# A nanobody against the PNT domain of ETV6

The target is the PNT domain of the bovine transcription factor ETV6. The site is largely helical, with adjoining loops, and combines a patch of leucines with charged and polar residues.

Target sequence: ALRMEEDSIRLPAHLRLQPMFWSRDDVAQWLKWAENEFSLRPIDSNTFEMNGKALLLLTKEDFRYRSPHSGDVLYELLQHILKQR

The binder is a nanobody (VHH) of 117 residues.

Starting sequence: EVQLVESGGGLVQPGRSLTLSCAASGFTISDYIMGWYRQAPGKQRELVAAIDSDGSWLADSVKGRFTISRDNAKNSIYLQMNSLRPEDTALYYCAALDVDRNPLIYWGQGTQVTVSS

Here is the predicted structure of the unmutated complex.
């Protein structure tokens, strides 16, 4: 599992709004950021065609289904972001 | 205690309409992100709609046919399903997310929608 200290997660400035306010484009940019930051396998842009409110409703199982290689990491990142407030 | 109660499911012919309702108790829906999931036999549960005080979202598979709405006075959300197709056959669940400190998703028991000749 990733070790996530407060200083280890640094989102681009435009994504520092709470995820519930993310647009569909913001979600796509978050995926690209995560791909690069954590050296994930390429994530198809169509994997999460949704805004932040829909993204937040997805379960861990939804993330795994949509992204078998990276879903757990993406889910944990999203939970970490929510806790930072 | 949080409770979500779905209703409105049934057997309908292709091309017809149904309205699903979800009545919430134990919390005020305006403070939550609300959604509808569905699960067809042998398939993964999928999110089809989400709504909060600022807006909504619909999955591409249902855009133009389904509408999600809410009524704060009745503490309820609705899924209007038009032009129903056999592939919309599924158990439909209402869901609620508290986004504050614990993004725990609460689930209803589900209501069956069957689209068949």
């Amino acid at each position: 599992a990733l070790r996530m200290e407060e200083d280890s997660i640094r989102l681009p400035a435009h994504l520092r709004l709470q995820p519930m306010f993310w647009s569909r484009d913001d979600v796509a940019q978050w995926l690209k950021w995560a791909e690069n930051e954590f050296s994930l396998r390429p994530i198809d842009s169509n994997t999460f065609e949704m805004n932040g409110k829909a993204l937040l409703l997805l379960t861990k199982e939804d993330f795994r289904y949509r992204s078998p290689h990276s879903g757990d990491v993406l889910y944990e990142l999203l939970q970490h972001i929510l806790k930072q407030r | 205690e949080v409770q979500l109660v779905e209703s409105g499911g049934g057997l309908v012919q292709p091309g017809r309409s149904l309205t699903l309702s979800c009545a919430a108790s134990g919390f005020t829906i305006s403070d939550y992100i609300m959604g509808w999931y569905r699960q067809a036999p042998g398939k993964q549960r999928e999110l089809v709609a989400a709504i909060d005080s600022d807006g909504s979202w619909l999955a591409d598979s249902v855009k133009g046919r389904f509408t999600i709405s809410r009524d704060n006075a009745k503490n309820s959300i609705y899924l209007q399903m038009n032009s129903l197709r056999p592939e919309d056959t599924a158990l439909y669940y209402c869901a609620a997310l508290d986004v504050d400190r614990n993004p725990l998703i609460y689930w209803g028991q589900g209501t069956q929608v069957t689209v068949s000749s």

Every structure here is a computer model, and every effect on binding is predicted from such models rather than measured. Numbering runs sequentially along each chain and follows no antibody scheme.

At the start, binder residues Ile33, Leu47, Ala50, Leu97 and Ile105 together cover target Ala54, Leu56, Leu57 and Leu58. Binder Asp52 forms a salt bridge with target Lys53, Trp57 lies along the target's 49–51 loop, and Tyr37 hydrogen-bonds to the target's Asp62 and Leu57 backbone. Each step mutates the current lead, the best binder so far, and is compared with it.

## CDR1, CDR3 and the leucine patch

Q: Does Ile33Leu/Ala50Ile push affinity up or down?

A: Far down, by prediction, so the starting design remains the lead. Ile33 originally rests against target Lys53, Leu56 and Leu57, and Ala50 against target Ala54. The mutant cannot be placed reliably on the target. A snug surface may not accept the altered shapes, but we cannot blame either mutation alone.

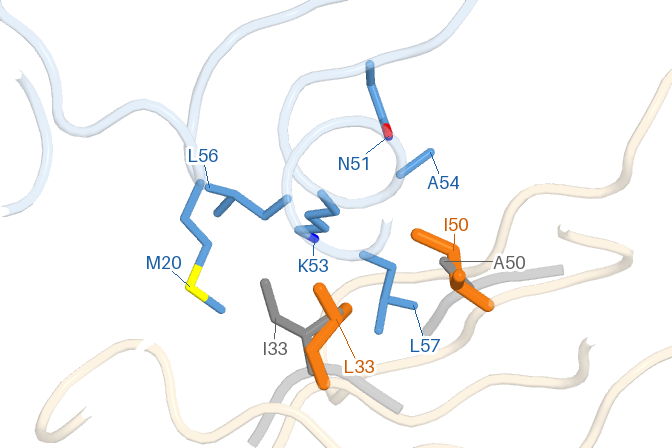
Ile33Leu/Ala50Ile, with old side chains in gray, new ones in orange, and target residues including Lys53, Ala54, Leu56 and Leu57 in blue. Here and below, any dashes link polar atoms that lie close in one sampled model; the discussion ignores those that don't recur across predictions.

Q: How would you sum up the consequence of Asp31Thr?

A: Slightly enhanced binding is predicted, and this becomes the current lead. Neither side chain at this CDR1 position keeps in contact with the target, so the contacts do not explain the gain.

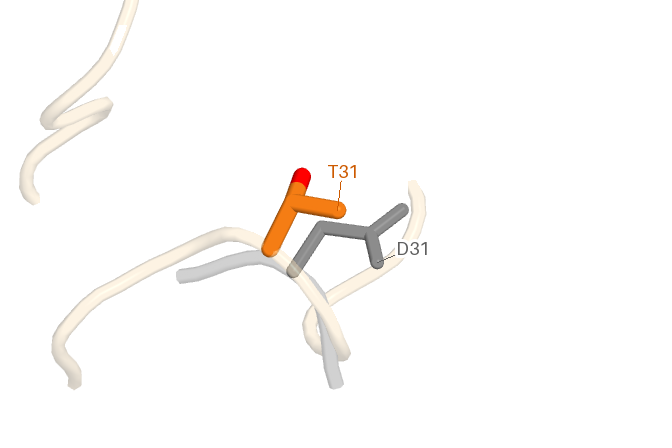
Asp31Thr, with no target residue near enough to draw.

Q: How would Val99Ala/Arg101Tyr change the interaction?

A: It likely wouldn't, according to the model, and the lead stays. Val99 touches target Met20, whereas Ala99 makes a backbone hydrogen bond to target Arg85. Position 101 has no lasting contact either way. Binder Asp100 gains a salt bridge to target Arg85, so gains and losses may cancel.

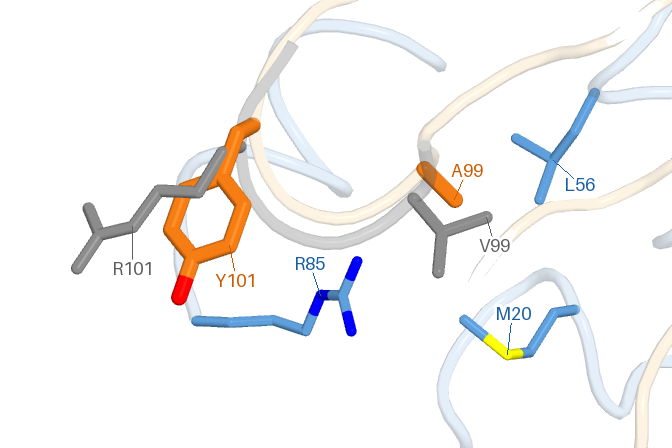
Val99Ala/Arg101Tyr beside target Met20, Leu56 and Arg85.

Q: If we left Tyr32Leu off the panel, would we miss a better binder?

A: Yes, it is predicted to bind better, and it joins Thr31 in the lead. Neither residue at 32 holds the target directly. Elsewhere, binder Asp100 gains a salt bridge with target Arg85, and binder Trp107 meets target Thr59. The effect may be indirect, through how the loops sit.

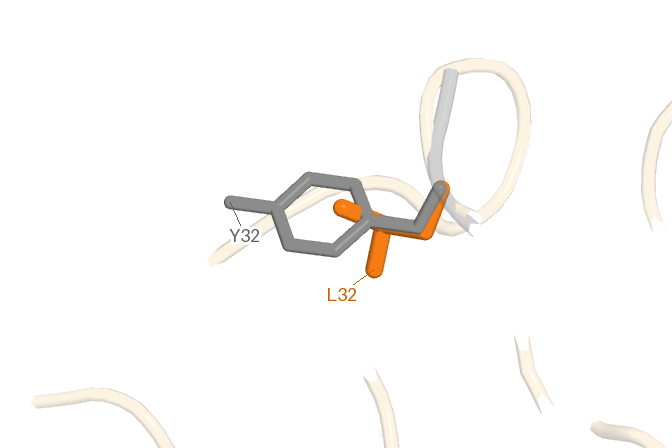
Tyr32Leu, with no target residue within drawing range.

Q: Does Leu97Arg/Leu104Lys raise, lower or preserve binding?

A: It raises predicted binding, and both mutations are carried forward. Leu97 simply leans on target Leu56, while Arg97 hydrogen-bonds to that residue's backbone and to target Gln79. Arginine's long reach and donor groups plausibly suit this polar edge of the patch. Position 104 makes no stable contact before or after, though this step cannot divide the credit.

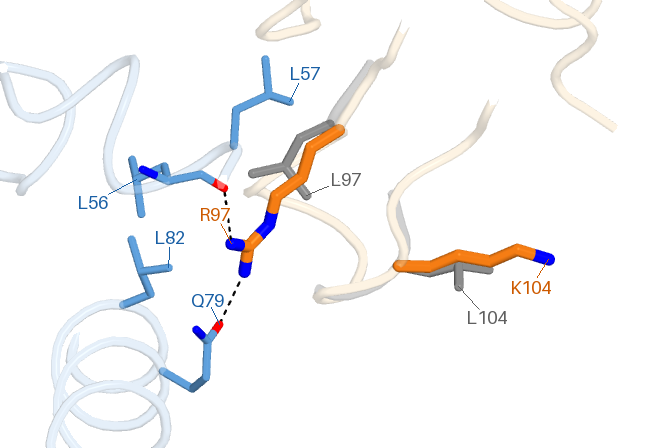
Leu97Arg/Leu104Lys with target Leu56, Leu57, Gln79 and Leu82.

## CDR2 and the centre of the site

Q: How does binding shift, if at all, with Trp57Ile?

A: It shifts sharply downward in the prediction, and the lead keeps Trp57. The broad indole ring covers target Met50, Asn51 and Ala54, and with isoleucine the model finds no convincing bound arrangement. A smaller, branched side chain probably cannot replace that flat surface.

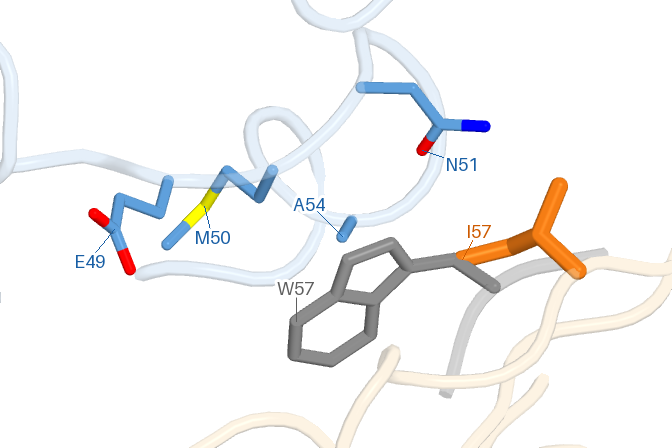
Trp57Ile against target Glu49, Met50, Asn51 and Ala54.

Q: Which way would you expect Ala50Met/Ile105Leu to move affinity?

A: Steeply down, as computed, so the pair is set aside. Met50 trades alanine's contact with target Ala54 for target Lys53 and Leu57. Leu105 only grazes target Leu57 and Thr59, where isoleucine sits closely. Binder Asp54 also loses target Phe21, and binder Ser56 its backbone hydrogen bond to target Asn51. Bulk at 50 may displace CDR2, although either mutation could be responsible.

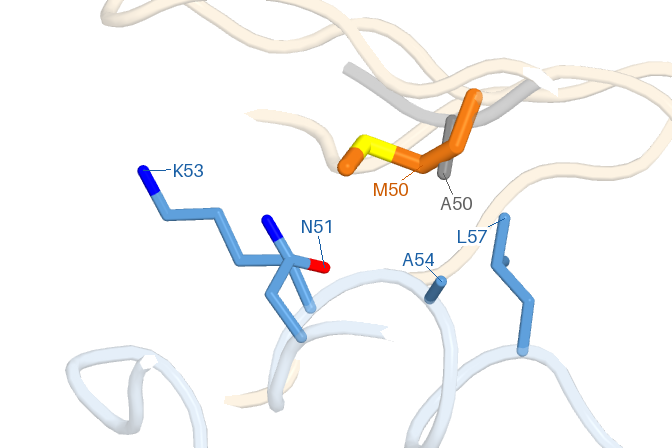
Ala50Met among target Asn51, Lys53, Ala54 and Leu57.

Q: What, in brief, does Asp54Ser do to binding?

A: Predicted binding is essentially unaltered, and Asp54 stays. Serine still touches target Phe21 and replaces the salt bridge to target Lys53 with a hydrogen bond. A charge here appears dispensable.

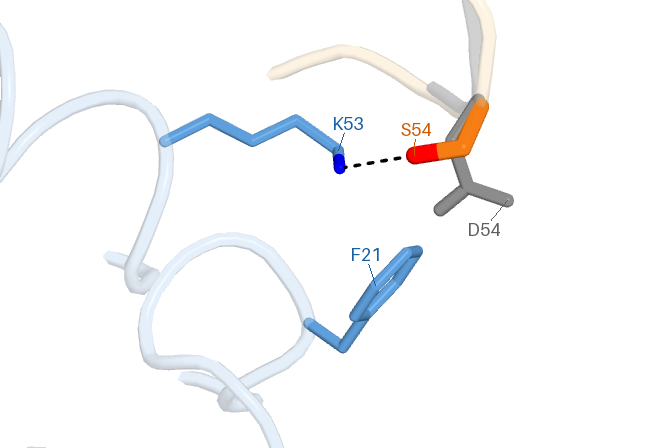
Asp54Ser beside target Phe21 and Lys53.

Q: What would Ile105Phe do to the interaction?

A: Probably little, the model says, and the lead is unchanged. The ring keeps target Leu57 and Thr59 and adds Leu58. However, binder Ile33 loses target Leu57 and binder Tyr37 loses its packing against target Asp62, so the larger residue may merely redistribute contact.

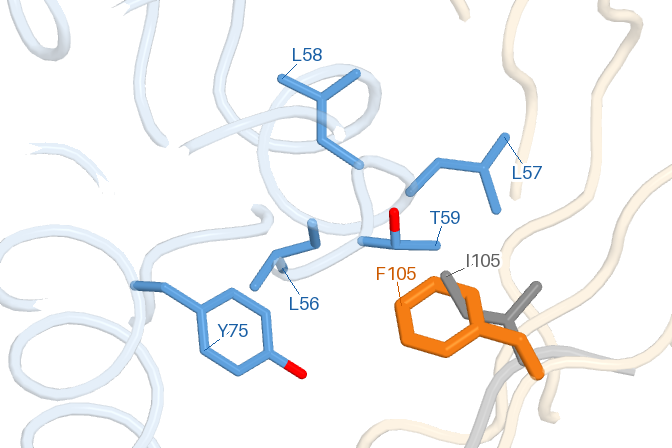
Ile105Phe with target Leu56, Leu57, Leu58, Thr59 and Tyr75.

## Around the rim

Q: Would skipping Thr31Asp mean missing a better binder?

A: No, it is expected to bind about the same, and Thr31 remains. Neither residue engages the target, although binder Ile33 loses target Leu57 and binder Asp54 loses its salt bridge. Since this reverses the earlier mutation, threonine's advantage seems small or dependent on its surroundings.

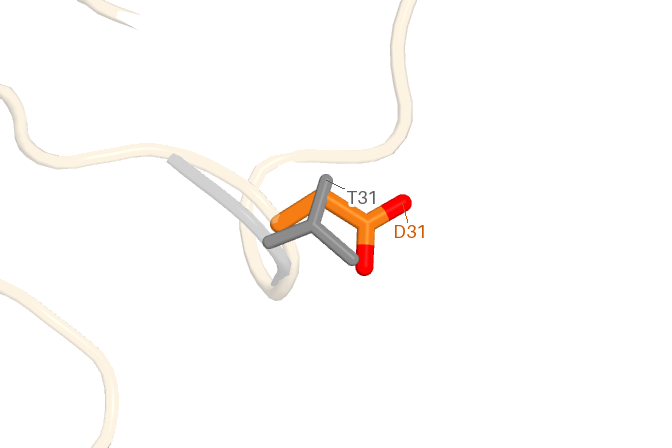
Thr31Asp, with no target residue close enough to show.

Q: Is binding raised, lowered or preserved by Asp54Glu?

A: Preserved, by prediction, with no change of lead. The longer glutamate keeps target Phe21 but gives up target Lys53, while binder Trp57 gains a hydrogen bond to the backbone of target Glu49. As with serine, the salt bridge from 54 looks optional.

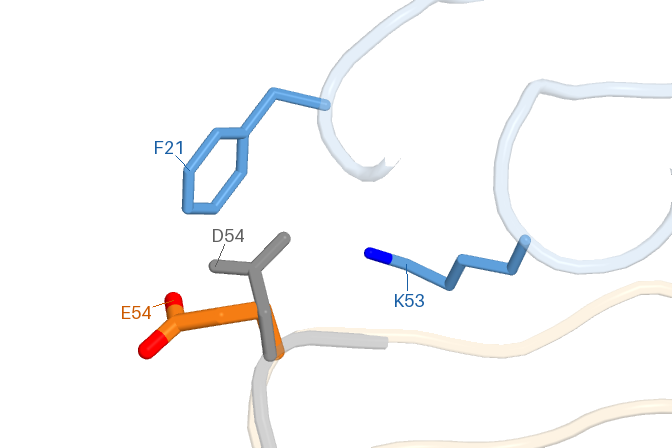
Asp54Glu near target Phe21 and Lys53.

Q: Does binding shift with Val99Leu?

A: Not appreciably in the model, so Val99 stays. Both side chains meet target Met20 and Leu56. Binder Pro103 picks up target Gln79 while binder Ile33 loses target Lys53 and Leu57, so the added bulk seems to bring no net benefit.

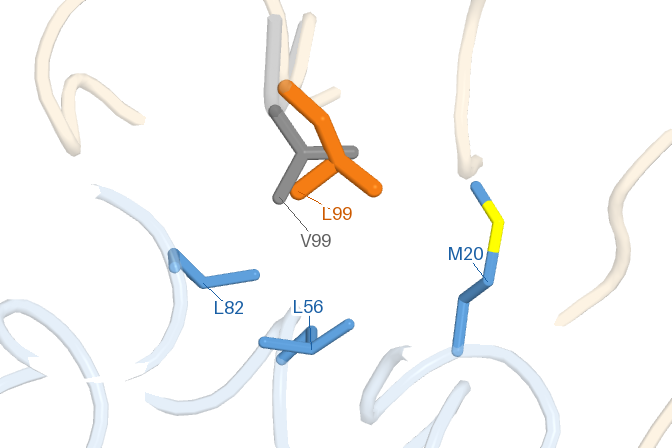
Val99Leu with target Met20, Leu56 and Leu82.

Q: Would you say Gly55Asp sends affinity up or down?

A: In neither direction, the prediction suggests, and the lead holds. Glycine only brushes target Lys53, and aspartate lies against it without forming a salt bridge. That gain may be offset as binder Asp54 loses target Phe21 and binder Ser56 its bond to target Asn51.

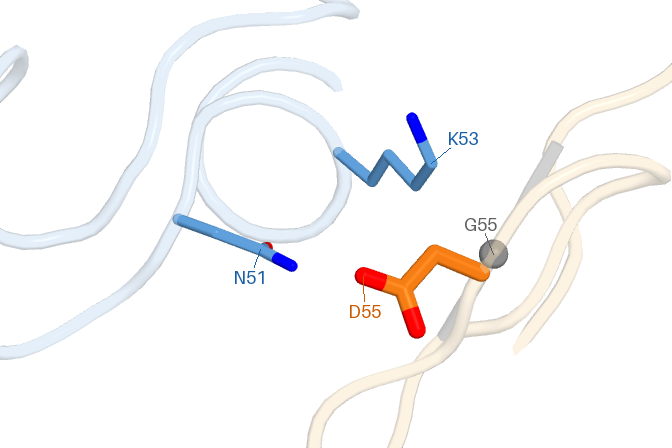
Gly55Asp beside target Asn51 and Lys53.

## Polar side chains of CDR3 and CDR2

Q: How would you summarise the effect of Ile33Gln/Arg97Asn?

A: Greatly reduced binding is predicted, and neither mutation is kept. In the lead, Ile33 covers target Lys53, Leu56 and Leu57, and Arg97 bonds to target Leu56 and Gln79. The mutant yields no dependable complex. Glutamine may be too polar for the leucines and asparagine too short for those bonds, but the effects are not separated.

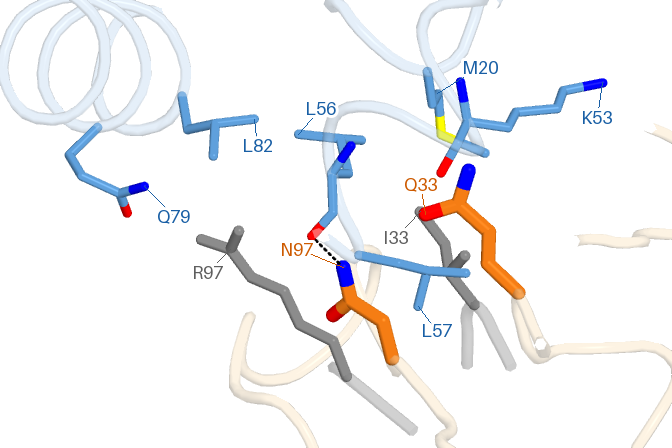
Ile33Gln/Arg97Asn with target residues including Lys53, Leu56, Leu57 and Gln79.

Q: How would Arg97Tyr alter the interaction?

A: It would weaken it, as modelled, so Arg97 stays. Tyrosine rests on target Leu56, much as leucine does, but lacks the hydrogen bonds to that backbone and to target Gln79. This single mutation supports the inference that arginine's polar contacts matter.

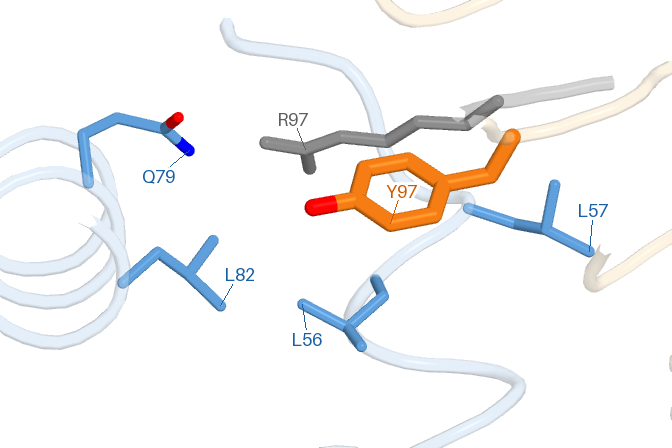
Arg97Tyr facing target Leu56, Leu57, Gln79 and Leu82.

Q: Suppose we drop Asp54Ser/Asn102Asp. Do we lose a better binder?

A: No, computed binding is about the same, and the lead stands. Ser54 again keeps target Phe21 and exchanges the salt bridge to target Lys53 for a hydrogen bond. Neither residue at 102 has a persistent partner on the target.

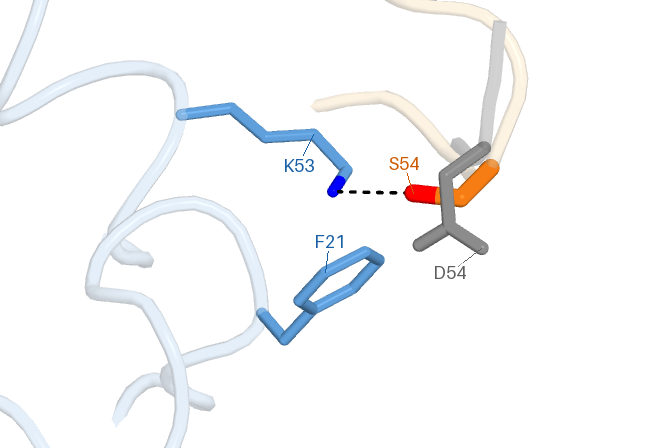
Asp54Ser with target Phe21 and Lys53.

Q: Does Asp52Tyr raise binding, lower it or preserve it?

A: It lowers predicted binding and is not adopted. Tyrosine touches target Asn51, Lys53 and Ala54 and hydrogen-bonds to Asn51, but forfeits the salt bridge to Lys53. Binder Leu47, Asp54 and Ser56 also lose contacts. Lost charge, crowding or both probably outweigh the new surface.

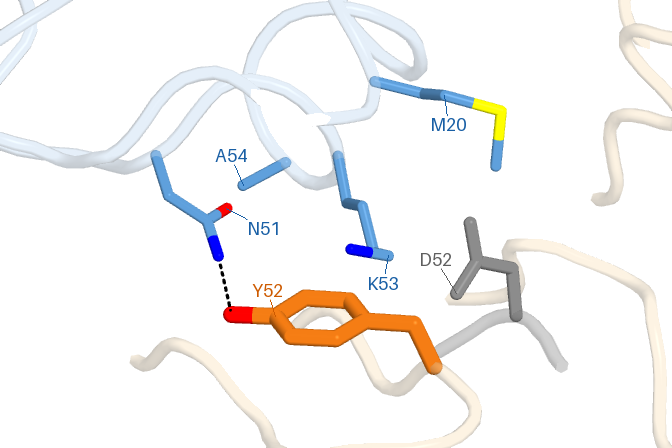
Asp52Tyr among target Met20, Asn51, Lys53 and Ala54.

## The whole interface

The best design carries Asp31Thr/Tyr32Leu/Leu97Arg/Leu104Lys. It is predicted to bind far better than the start, and its interface is modelled with confidence.

Final sequence: EVQLVESGGGLVQPGRSLTLSCAASGFTISTLIMGWYRQAPGKQRELVAAIDSDGSWLADSVKGRFTISRDNAKNSIYLQMNSLRPEDTALYYCAARDVDRNPKIYWGQGTQVTVSS

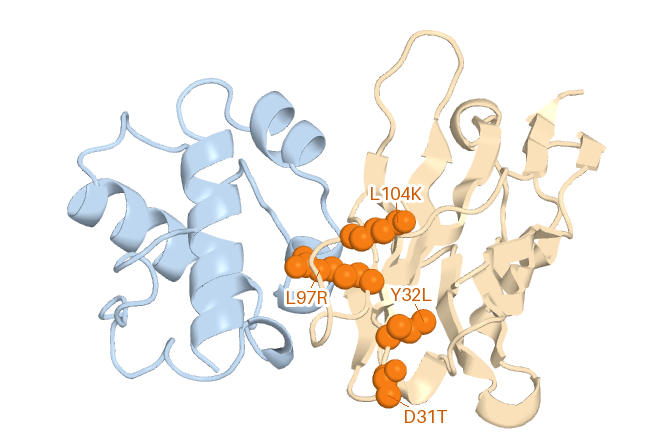
The final complex, with the target in pale blue, the binder in pale orange, and side chains that differ from the start as orange spheres.

What, then, does this target want? The predictions favor close hydrophobic cover of its Ala54 and leucine patch, supplied by binder Ile33, Leu47, Ala50, Val99 and Ile105, with Tyr37 bonding to target Asp62 alongside. Single mutations give the clearest preferences: a broad aromatic at binder position 57 over target Met50 and Asn51, a compact acid at 52 facing target Lys53, and arginine at 97 reaching the target's Gln79 and Leu56 backbone. Away from direct contact, the models prefer leucine to tyrosine at binder position 32.

Binder positions 54, 55 and 99 accept the substitutions tried without predicted gain, as 105 accepts phenylalanine. The predictions argue against shrinking Trp57 or trading the polar contacts of Asp52 and Arg97 for aromatic bulk. They also caution against enlarging Ala50 or replacing Ile33, though that evidence comes only from paired mutations.